Scientist: The target is a liver-like fatty acid-binding protein from Phlebobranchia: MVDAFLGTFVVETRNNFDGFMKGVGVPDEYIEIARKVFPTTEITKDGDSFTVKRIRPQKTTSNTFKLGEETEVETIKGDKVKVTINMVGSQMVTKGENYCVTTEMDGGKLKETITLKGHTLTRWSKRA
The starting design is an antibody Fv: VH: QVQLQESGAEVMKPGASVKISCKATGYTSTTGGDEWMKQRPGGGLEYIGEILLLTGATYYNEKFKGKATFTADTSSNTAYMQLSSLTSEDSAVYYCARNDDDPYYWGQGTTLTVSS VL: DIELTQSPATLSVTPGDSVSLSCRASQSMFGYYHWYQQKSHEPPRLLIKYTDELESGIPSRFSGSGSGTDFTLSINSVETEDFGMYFCGQSNFILITFGGGTKLEIK

A model of the two together, with the target as the first chain:
């Protein structure tokens, strides 16, 4: 089940990108820049530990965690937040204060539903 | 120990093209990016752009679109920048850099001289 | 486009002095601010990332601070190997804009 998320994924499509970015307080100039960036996500596993690498121009981040244990991640806005990451059914759920990411497989694509400060972005990534 | 080795100094005539290489050794990851900078005499730095090594995606400073072209060969861990239609304004030191891991690594620089 | 103005252009000091270098952005924008050192005949190297995070292997006498449009690199008790050029840079995932540099030289 969790092994379905392992691999390398490139963001292909997004729903509500401009509305989300504006809603969480990103200035219009930055939204225009961010619209041109399609991140790559690499998810690997070593024993009980998962590593999620987010690859963007000028910035690559890596987070290694175990399910159920508190860890720190960077939001899409760049803020660091404390979260716990768990499997809930077939979904990987990242949850913190005013921040939630639900990750699932949707037709062979990685679907991420990102909620920050009550605003929601959905994105789909193709396997690379 | 990670090292970025750029190709050697080049002397070129106006109108020519040149391809500068940036080979990483001691570095096994392909998930970072290879960035390129231009430094003119007098010390000013300009960002040219970046190629993401895993996907080959490229991002260019608008000033250098049509001037610079990035490619990469992940099997040899080498990134390339081609500069076309050279003029004397292209005379500079060119640096590559990698942003994959901490610390951030710079190549030694490639001096390009464009003269008749 | 953002412009980064560094001041002073040249700073003459005696080893042991403490100094501050300024970087001012022409406008406040989402982005990340970094400081680079370049010694004579060497490539640049990253000193400070994300305004105040010290890069691995950089001596603790270097520190960064700032917010909005005003950013500062501080060197506590300058050592002889610190002389050279210092650049600030702002990255926004597409472009890095560099300041014109501050030359730190021996008095």
């Amino acid at each position: 089940m969790v092994d379905a998320f392992l691999g390398t994924f490139v963001v292909e499509t997004r729903n509500n990108f401009d509305g989300f970015m504006k809603g969480v307080g990103v200035p219009d100039e930055y939204i225009e820049i961010a619209r041109k960036v399609f991140p790559t996500t690499e998810i690997t596993k070593d024993g009980d530990s998962f590593t999620v690498k987010r690859i963007r121009p000028q910035k690559t981040t890596s987070n290694t965690f175990k399910l159920g244990e508190e860890t720190e991640v960077e939001t899409i806005k760049g803020d660091k937040v404390k979260v716990t990451i768990n499997m809930v059914g077939s979904q990987m759920v990242t949850k913190g204060e005013n921040y939630c990411v639900t990750t699932e497989m949707d037709g062979g694509k990685l679907k991420e539903t990102i909620t920050l400060k009550g605003h929601t972005l959905t994105r789909w990534s193709k396997r690379a | 120990q990670v090292q970025l080795q750029e190709s050697g100094a080049e002397v070129m005539k106006p109108g020519a093209s040149v391809k500068i290489s940036c080979k990483a050794t001691g570095y096994t990851s392909t998930t970072g990016g290879d960035e390129w900078m231009k430094q003119r005499p007098g010390g000013g730095l300009e960002y040219i752009g970046e190629i993401l090594l895993l996907t080959g995606a490229t991002y260019y400073n608008e000033k250098f679109k049509g001037k610079a072209t990035f490619t990469a060969d992940t099997s040899s861990n080498t990134a390339y920048m081609q500069l076309s239609s050279l003029t004397s304004e292209d005379s500079a030191v060119y640096y590559c850099a990698r942003n994959d891991d901490d610390p951030y690594y710079w190549g030694q620089g490639t001096t390009l001289t464009v003269s008749s | 486009d953002i412009e980064l103005t560094q001041s002073p252009a040249t700073l003459s000091v005696t080893p042991g002095d403490s100094v501050s270098l300024s970087c001012r952005a022409s406008q406040s924008m989402f982005g990340y601010y970094h400081w680079y050192q370049q010694k004579s005949h060497e490539p640049p190297r990253l000193l400070i990332k994300y305004t105040d995070e010290l890069e691995s292997g950089i001596p603790s006498r270097f520190s960064g601070s700032g917010s909005g449009t005003d950013f500062t690199l501080s060197i506590n008790s300058v050592e002889t190997e610190d002389f050279g050029m210092y650049f600030c840079g702002q990255s926004n995932f597409i472009l890095i804009t560099f300041g014109g540099g501050t030359k730190l030289e021996i008095k």
How does it sit?

Colleague: All structures and binding changes here are model predictions, not observations. Numbering is sequential along each chain; H: and L: mark the heavy and light chains, and unprefixed residues are the target's.

Both chains converge on the Pro57–Gln58 loop, with H:Tyr47, H:Glu50 and the backbones of L:Asn92 and L:Phe93 hydrogen-bonding to Gln58. The light chain also covers the helix bearing Tyr30 and Ile33, while H:Thr31 reaches strand residues Lys53 and Ile55.

Scientist: Is binding preserved with H:glutamate 50 to leucine?

Colleague: No, it's predicted to fall sharply. This CDR-H2 glutamate lies against Pro57 and hydrogen-bonds to the Gln58 backbone. Leucine cannot make that bond, which may be why the candidate has no reliable placement.

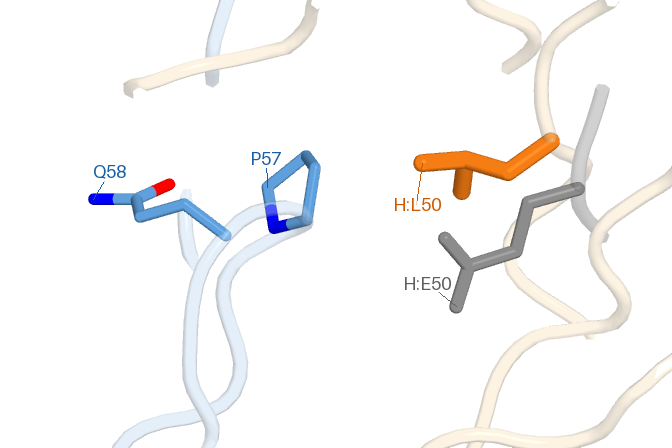
H:glutamate 50 to leucine by Pro57 and Gln58, with the old side chain gray, the new orange and target residues blue. Throughout, dashed lines are the polar contacts of just the one model drawn; the description keeps to bonds found in a majority of the models.

Scientist: Do H:glutamate 35 to aspartate and L:asparagine 92 to aspartate damage binding?

Colleague: They do; predicted binding suffers badly, and the pose becomes uncertain. H:Glu35 grazes Gln58, while L:Asn92 bonds to it and contacts Ile33. A charge beside that hydrophobic residue could be costly, but neither mutation is isolated.

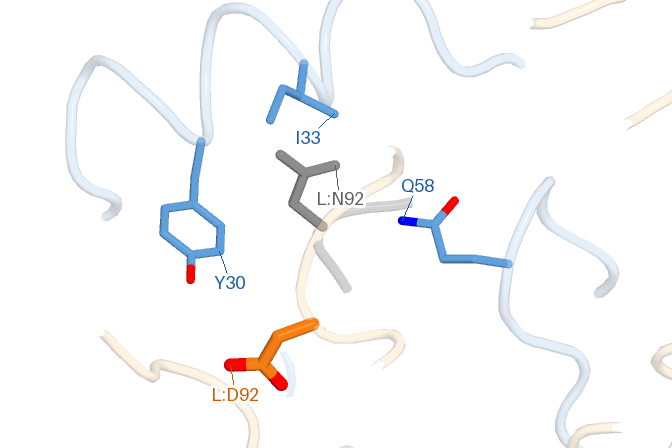
L:asparagine 92 to aspartate, with Tyr30, Ile33 and Gln58.

Scientist: How would binding shift with H:leucine 52 to methionine?

Colleague: It would probably strengthen, and this becomes the template. Both side chains rest against Arg56 and Pro57 from CDR-H2, so the contacts don't explain the gain. Flexible methionine may fit the loop better.

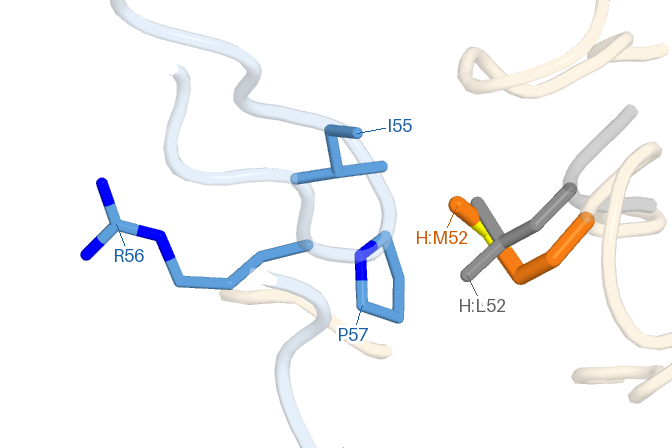
H:leucine 52 to methionine, with Ile55, Arg56 and Pro57.

Scientist: With L:methionine 29 to lysine and L:isoleucine 96 to leucine, should we keep, gain or lose binding?

Colleague: A gain is expected, so both enter the template. Before and after, they only brush Glu29 and Gln58, respectively. Lysine may complement Glu29's charge, though no salt bridge appears. Elsewhere, H:Asn99 gains a hydrogen bond to the Gln58 backbone.

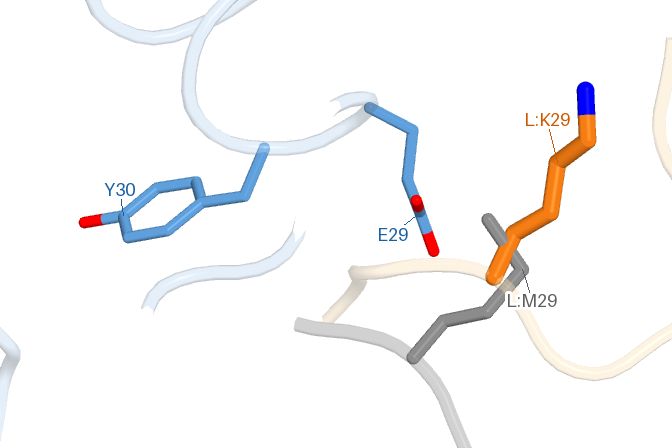
L:methionine 29 to lysine, with Glu29 and Tyr30.

Scientist: How does a candidate with L:phenylalanine 30 to tryptophan and L:serine 91 to asparagine compare?

Colleague: It's predicted to bind more weakly than the template. L:Trp30 keeps the Tyr30 contact, adds a backbone hydrogen bond there and reaches Val26, while L:Asn91 presses closer to Gln58. These added contacts leave the loss unexplained.

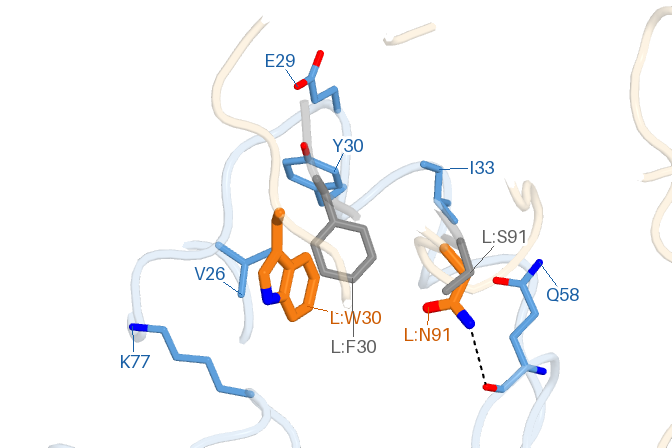
L:phenylalanine 30 to tryptophan and L:serine 91 to asparagine, with Val26, Glu29, Tyr30, Ile33, Gln58 and Lys77.

Scientist: Is binding preserved with H:threonine 31 to tyrosine and H:glycine 32 to leucine?

Colleague: Preserved and improved, the model predicts, so both join the template. Position 31 actually loosens its contact with Ile55, and H:Leu32 only skims Ile55 and Thr60. But H:Thr30 now hydrogen-bonds to Glu42 and H:Leu54 meets Ala128, suggesting that the bulkier pair repositions its neighbors.

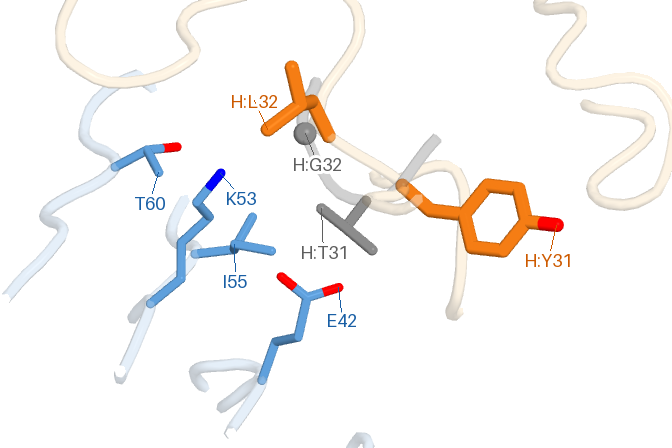
H:threonine 31 to tyrosine and H:glycine 32 to leucine, with Glu42, Lys53, Ile55 and Thr60.

Scientist: Do H:threonine 30 to isoleucine and L:tyrosine 32 to threonine damage binding?

Colleague: They do; modelled binding suffers. Isoleucine touches Glu42 and Lys53 but lacks the hydroxyl that bonds to Glu42. L:Thr32 gives up a faint Lys59 contact, and the backbone bonds from L:Asn92 and L:Phe93 to Gln58 vanish, although L:Ser91 gains a bond there.

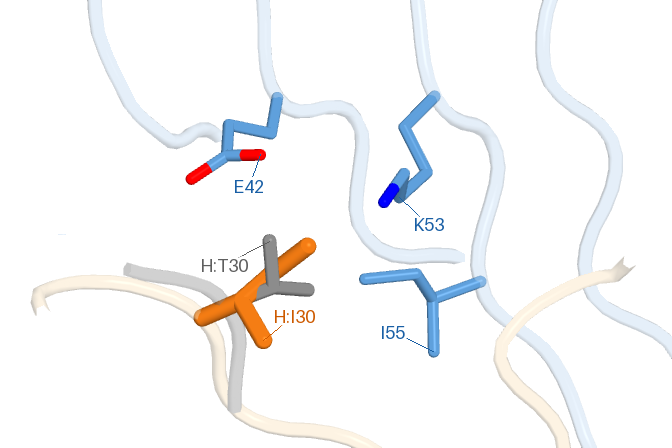
H:threonine 30 to isoleucine, with Glu42, Lys53 and Ile55.

Scientist: How would binding shift with H:tyrosine 59 to isoleucine and L:phenylalanine 93 to tyrosine?

Colleague: It's predicted to hold about level, so the template stays. H:Ile59 keeps Pro57 but loses the hydrogen bond to the Lys36 backbone. L:Tyr93 retains the ring's contacts and adds Val37 and Arg56, perhaps compensating.

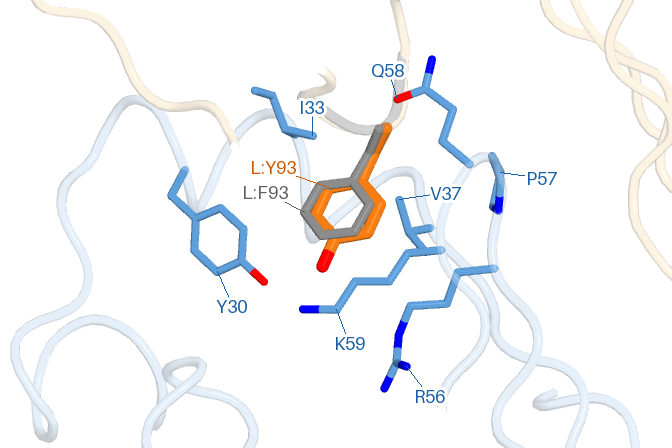
L:phenylalanine 93 to tyrosine, with Tyr30, Ile33, Val37 and Arg56 through Lys59.

Scientist: Should returning H:methionine 52 to leucine keep, gain or lose binding?

Colleague: A large loss is expected. Leucine holds Pro57 but now misses Arg56, and H:Thr30 sits less snugly against Glu42, outweighing, it seems, a new L:Tyr32 bond to Lys59. Methionine is favored in both backgrounds, plausibly for its reach and flexibility.

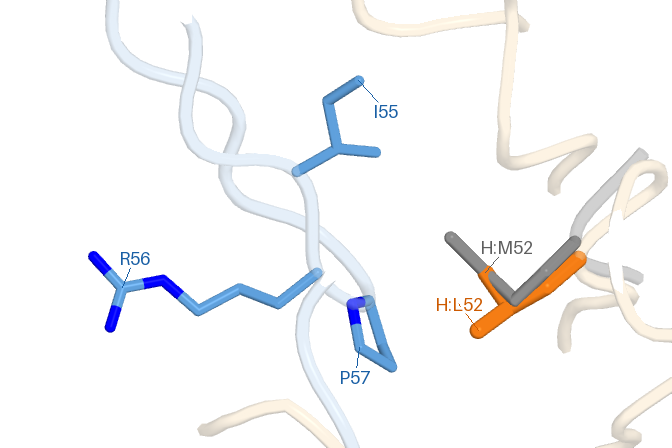
H:methionine 52 to leucine, with Ile55, Arg56 and Pro57.

Scientist: How does H:threonine 30 to isoleucine with L:phenylalanine 93 to methionine compare?

Colleague: Its predicted binding is weaker than the template's. Isoleucine again trades the Glu42 hydrogen bond for nonpolar contact. L:Met93 keeps Tyr30 and Ile33 but loses Lys59, and H:Tyr47 releases Gln58. Either mutation could be responsible.

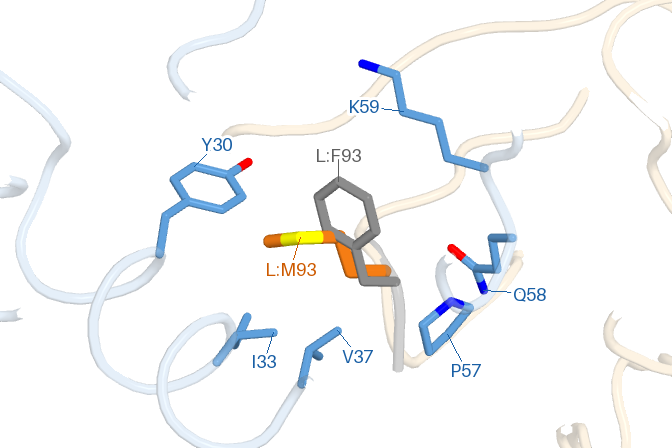
L:phenylalanine 93 to methionine, with Tyr30, Ile33, Val37 and Pro57 through Lys59.

Scientist: Is binding preserved with L:tyrosine 50 to aspartate?

Colleague: Yes, essentially preserved in the prediction, and the template stays. In CDR-L2, a ring lying against Lys59 gives way to a salt bridge with it. That looks like an even trade, perhaps because pairing charges means shedding water.

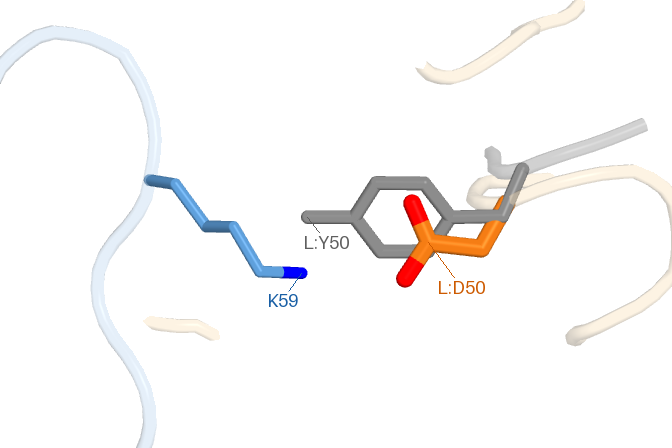
L:tyrosine 50 to aspartate, with Lys59.

Scientist: Do H:leucine 32 to methionine and L:phenylalanine 30 to tyrosine damage binding?

Colleague: They do; computed binding drops steeply. L:Phe30 lies along Glu29, Tyr30 and Ile33, with a backbone bond to Glu29, whereas tyrosine keeps only Tyr30. H:Met32 drifts from Thr60, and H:Thr30 loses its Glu42 bond, so both chains may contribute.

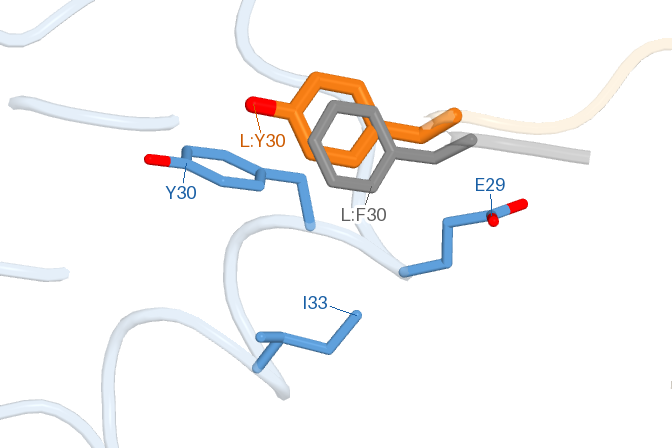
L:phenylalanine 30 to tyrosine, with Glu29, Tyr30 and Ile33.

Scientist: How would binding shift with H:aspartate 101 to valine and L:phenylalanine 93 to leucine?

Colleague: It would likely weaken greatly. H:Asp101 in CDR-H3 lies along Thr60 and Thr61 and hydrogen-bonds to the Ser62 backbone; nonpolar valine makes no lasting contact. L:Leu93 loses Lys59, and H:Asn99 swaps its Gln58 bond for others nearby.

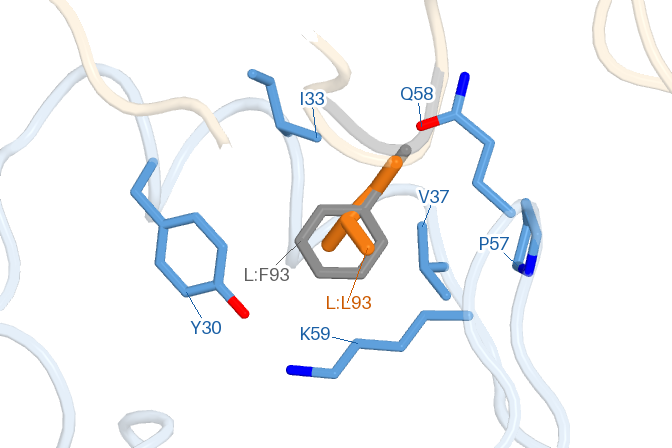
L:phenylalanine 93 to leucine, with Tyr30, Ile33, Val37 and Pro57 through Lys59.

Scientist: Should H:tyrosine 59 to valine keep, gain or lose binding?

Colleague: It's expected to lose binding. Valine still meets Pro57 but cannot bond to the Lys36 backbone, and H:Thr30 leaves Glu42. The earlier isoleucine lacks the Lys36 bond too, but its extra bulk or the accompanying L:Tyr93 may cushion the loss.

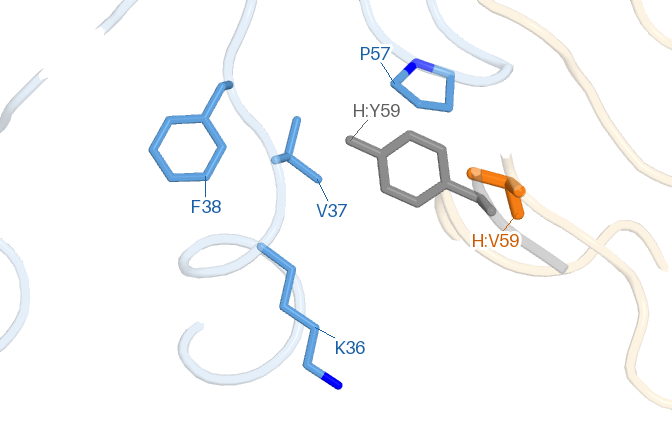
H:tyrosine 59 to valine, with Lys36, Val37, Phe38 and Pro57.

Scientist: How does H:leucine 54 to isoleucine with H:asparagine 99 to isoleucine compare?

Colleague: It's predicted to bind far more weakly than the template. H:Ile54 only skims Ala128, where leucine sits firmly. H:Ile99 keeps the backbone bond to Thr60 but has no amide to bond with Gln58, a plausible part of the cost.

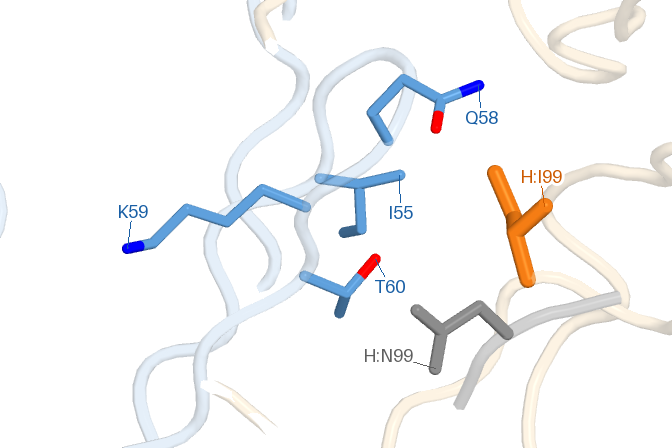
H:asparagine 99 to isoleucine, with Ile55, Gln58, Lys59 and Thr60.

Scientist: Is binding preserved with H:leucine 32 to tyrosine and L:phenylalanine 93 to leucine?

Colleague: No, the model has it greatly reduced. H:Tyr32 settles against Ile55, but H:Thr30 loses Glu42 and H:Asp101 loses Thr60, hinting that the larger ring displaces them. L:Leu93 keeps phenylalanine's partners here, even Lys59, though it may still contribute.

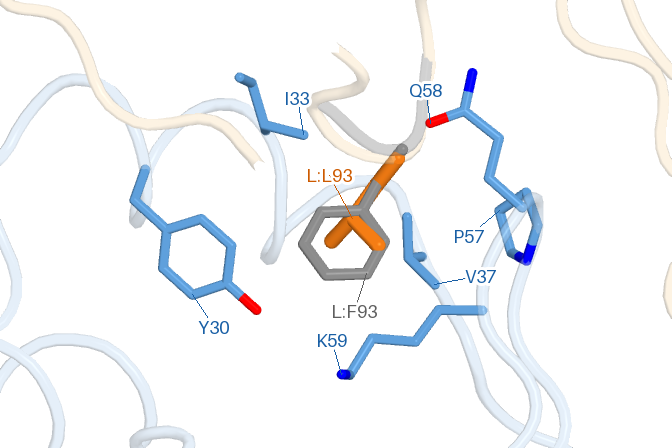
L:phenylalanine 93 to leucine, with Tyr30, Ile33, Val37 and Pro57 through Lys59.

Scientist: Do H:tyrosine 59 to isoleucine and H:asparagine 99 to threonine damage binding?

Colleague: They do; predicted binding suffers heavily. H:Ile59 drops the Lys36 bond, and the shorter H:Thr99 bonds to neither Gln58 nor Thr60. H:Tyr47 also loses Gln58, and H:Met52 loses Arg56. Since H:Ile59 is tolerated alongside L:Tyr93, suspicion falls on position 99, without proof.

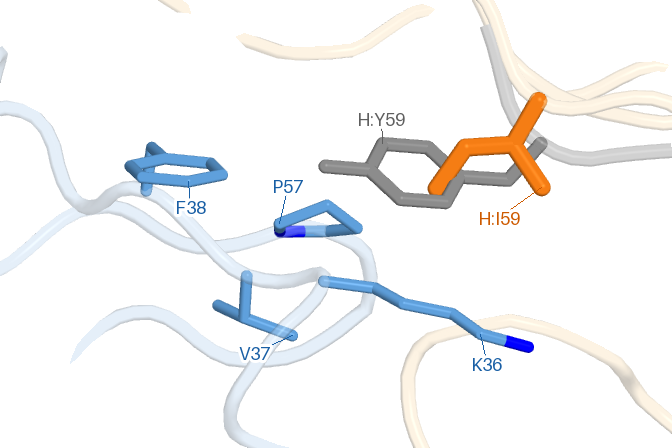
H:tyrosine 59 to isoleucine, with Lys36, Val37, Phe38 and Pro57.

Scientist: Which design comes out best overall?

Colleague: The template carrying H:Tyr31, H:Leu32, H:Met52, L:Lys29 and L:Leu96, with a confidently modelled interface and far better predicted binding than the start: VH: QVQLQESGAEVMKPGASVKISCKATGYTSTYLGDEWMKQRPGGGLEYIGEIMLLTGATYYNEKFKGKATFTADTSSNTAYMQLSSLTSEDSAVYYCARNDDDPYYWGQGTTLTVSS VL: DIELTQSPATLSVTPGDSVSLSCRASQSKFGYYHWYQQKSHEPPRLLIKYTDELESGIPSRFSGSGSGTDFTLSINSVETEDFGMYFCGQSNFILLTFGGGTKLEIK

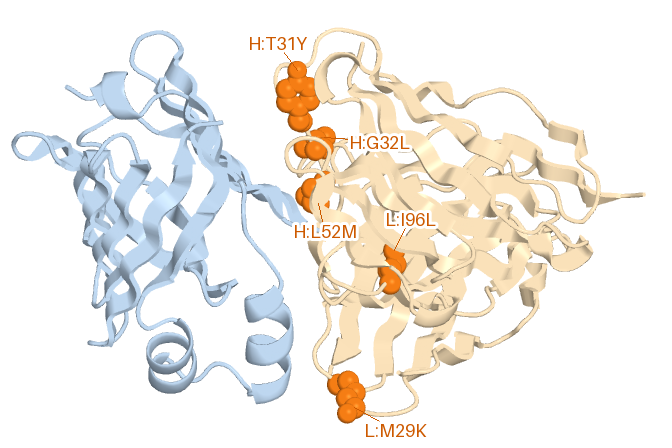
The final complex, with the target pale blue, the binder pale orange and side chains differing from the start as orange spheres.

Scientist: So what does this target want?

Colleague: The predictions favor polar partners around Gln58: H:Tyr47, H:Glu50, H:Asn99 and the CDR-L3 backbone. Beside them, they favor flexible H:Met52 over Arg56 and Pro57, and H:Tyr59 reaching the Lys36 backbone. Single mutations support the choices at H:50, H:52 and H:59, and show that either tyrosine or aspartate at L:50 suits Lys59.

Less certainly, because the evidence comes from paired mutations, they favor phenylalanine at L:30 and an aromatic ring at L:93 against the helix. Along the strands, they favor a hydroxyl at H:30 for Glu42 and a carboxylate at H:101 for Ser62, with H:Tyr31 and H:Leu32 kept together.

Avoid replacing those hydrogen-bonding side chains with aliphatic ones, shortening H:52, or adding bulk merely to gain contacts, since a fuller local fit can accompany weaker predicted binding.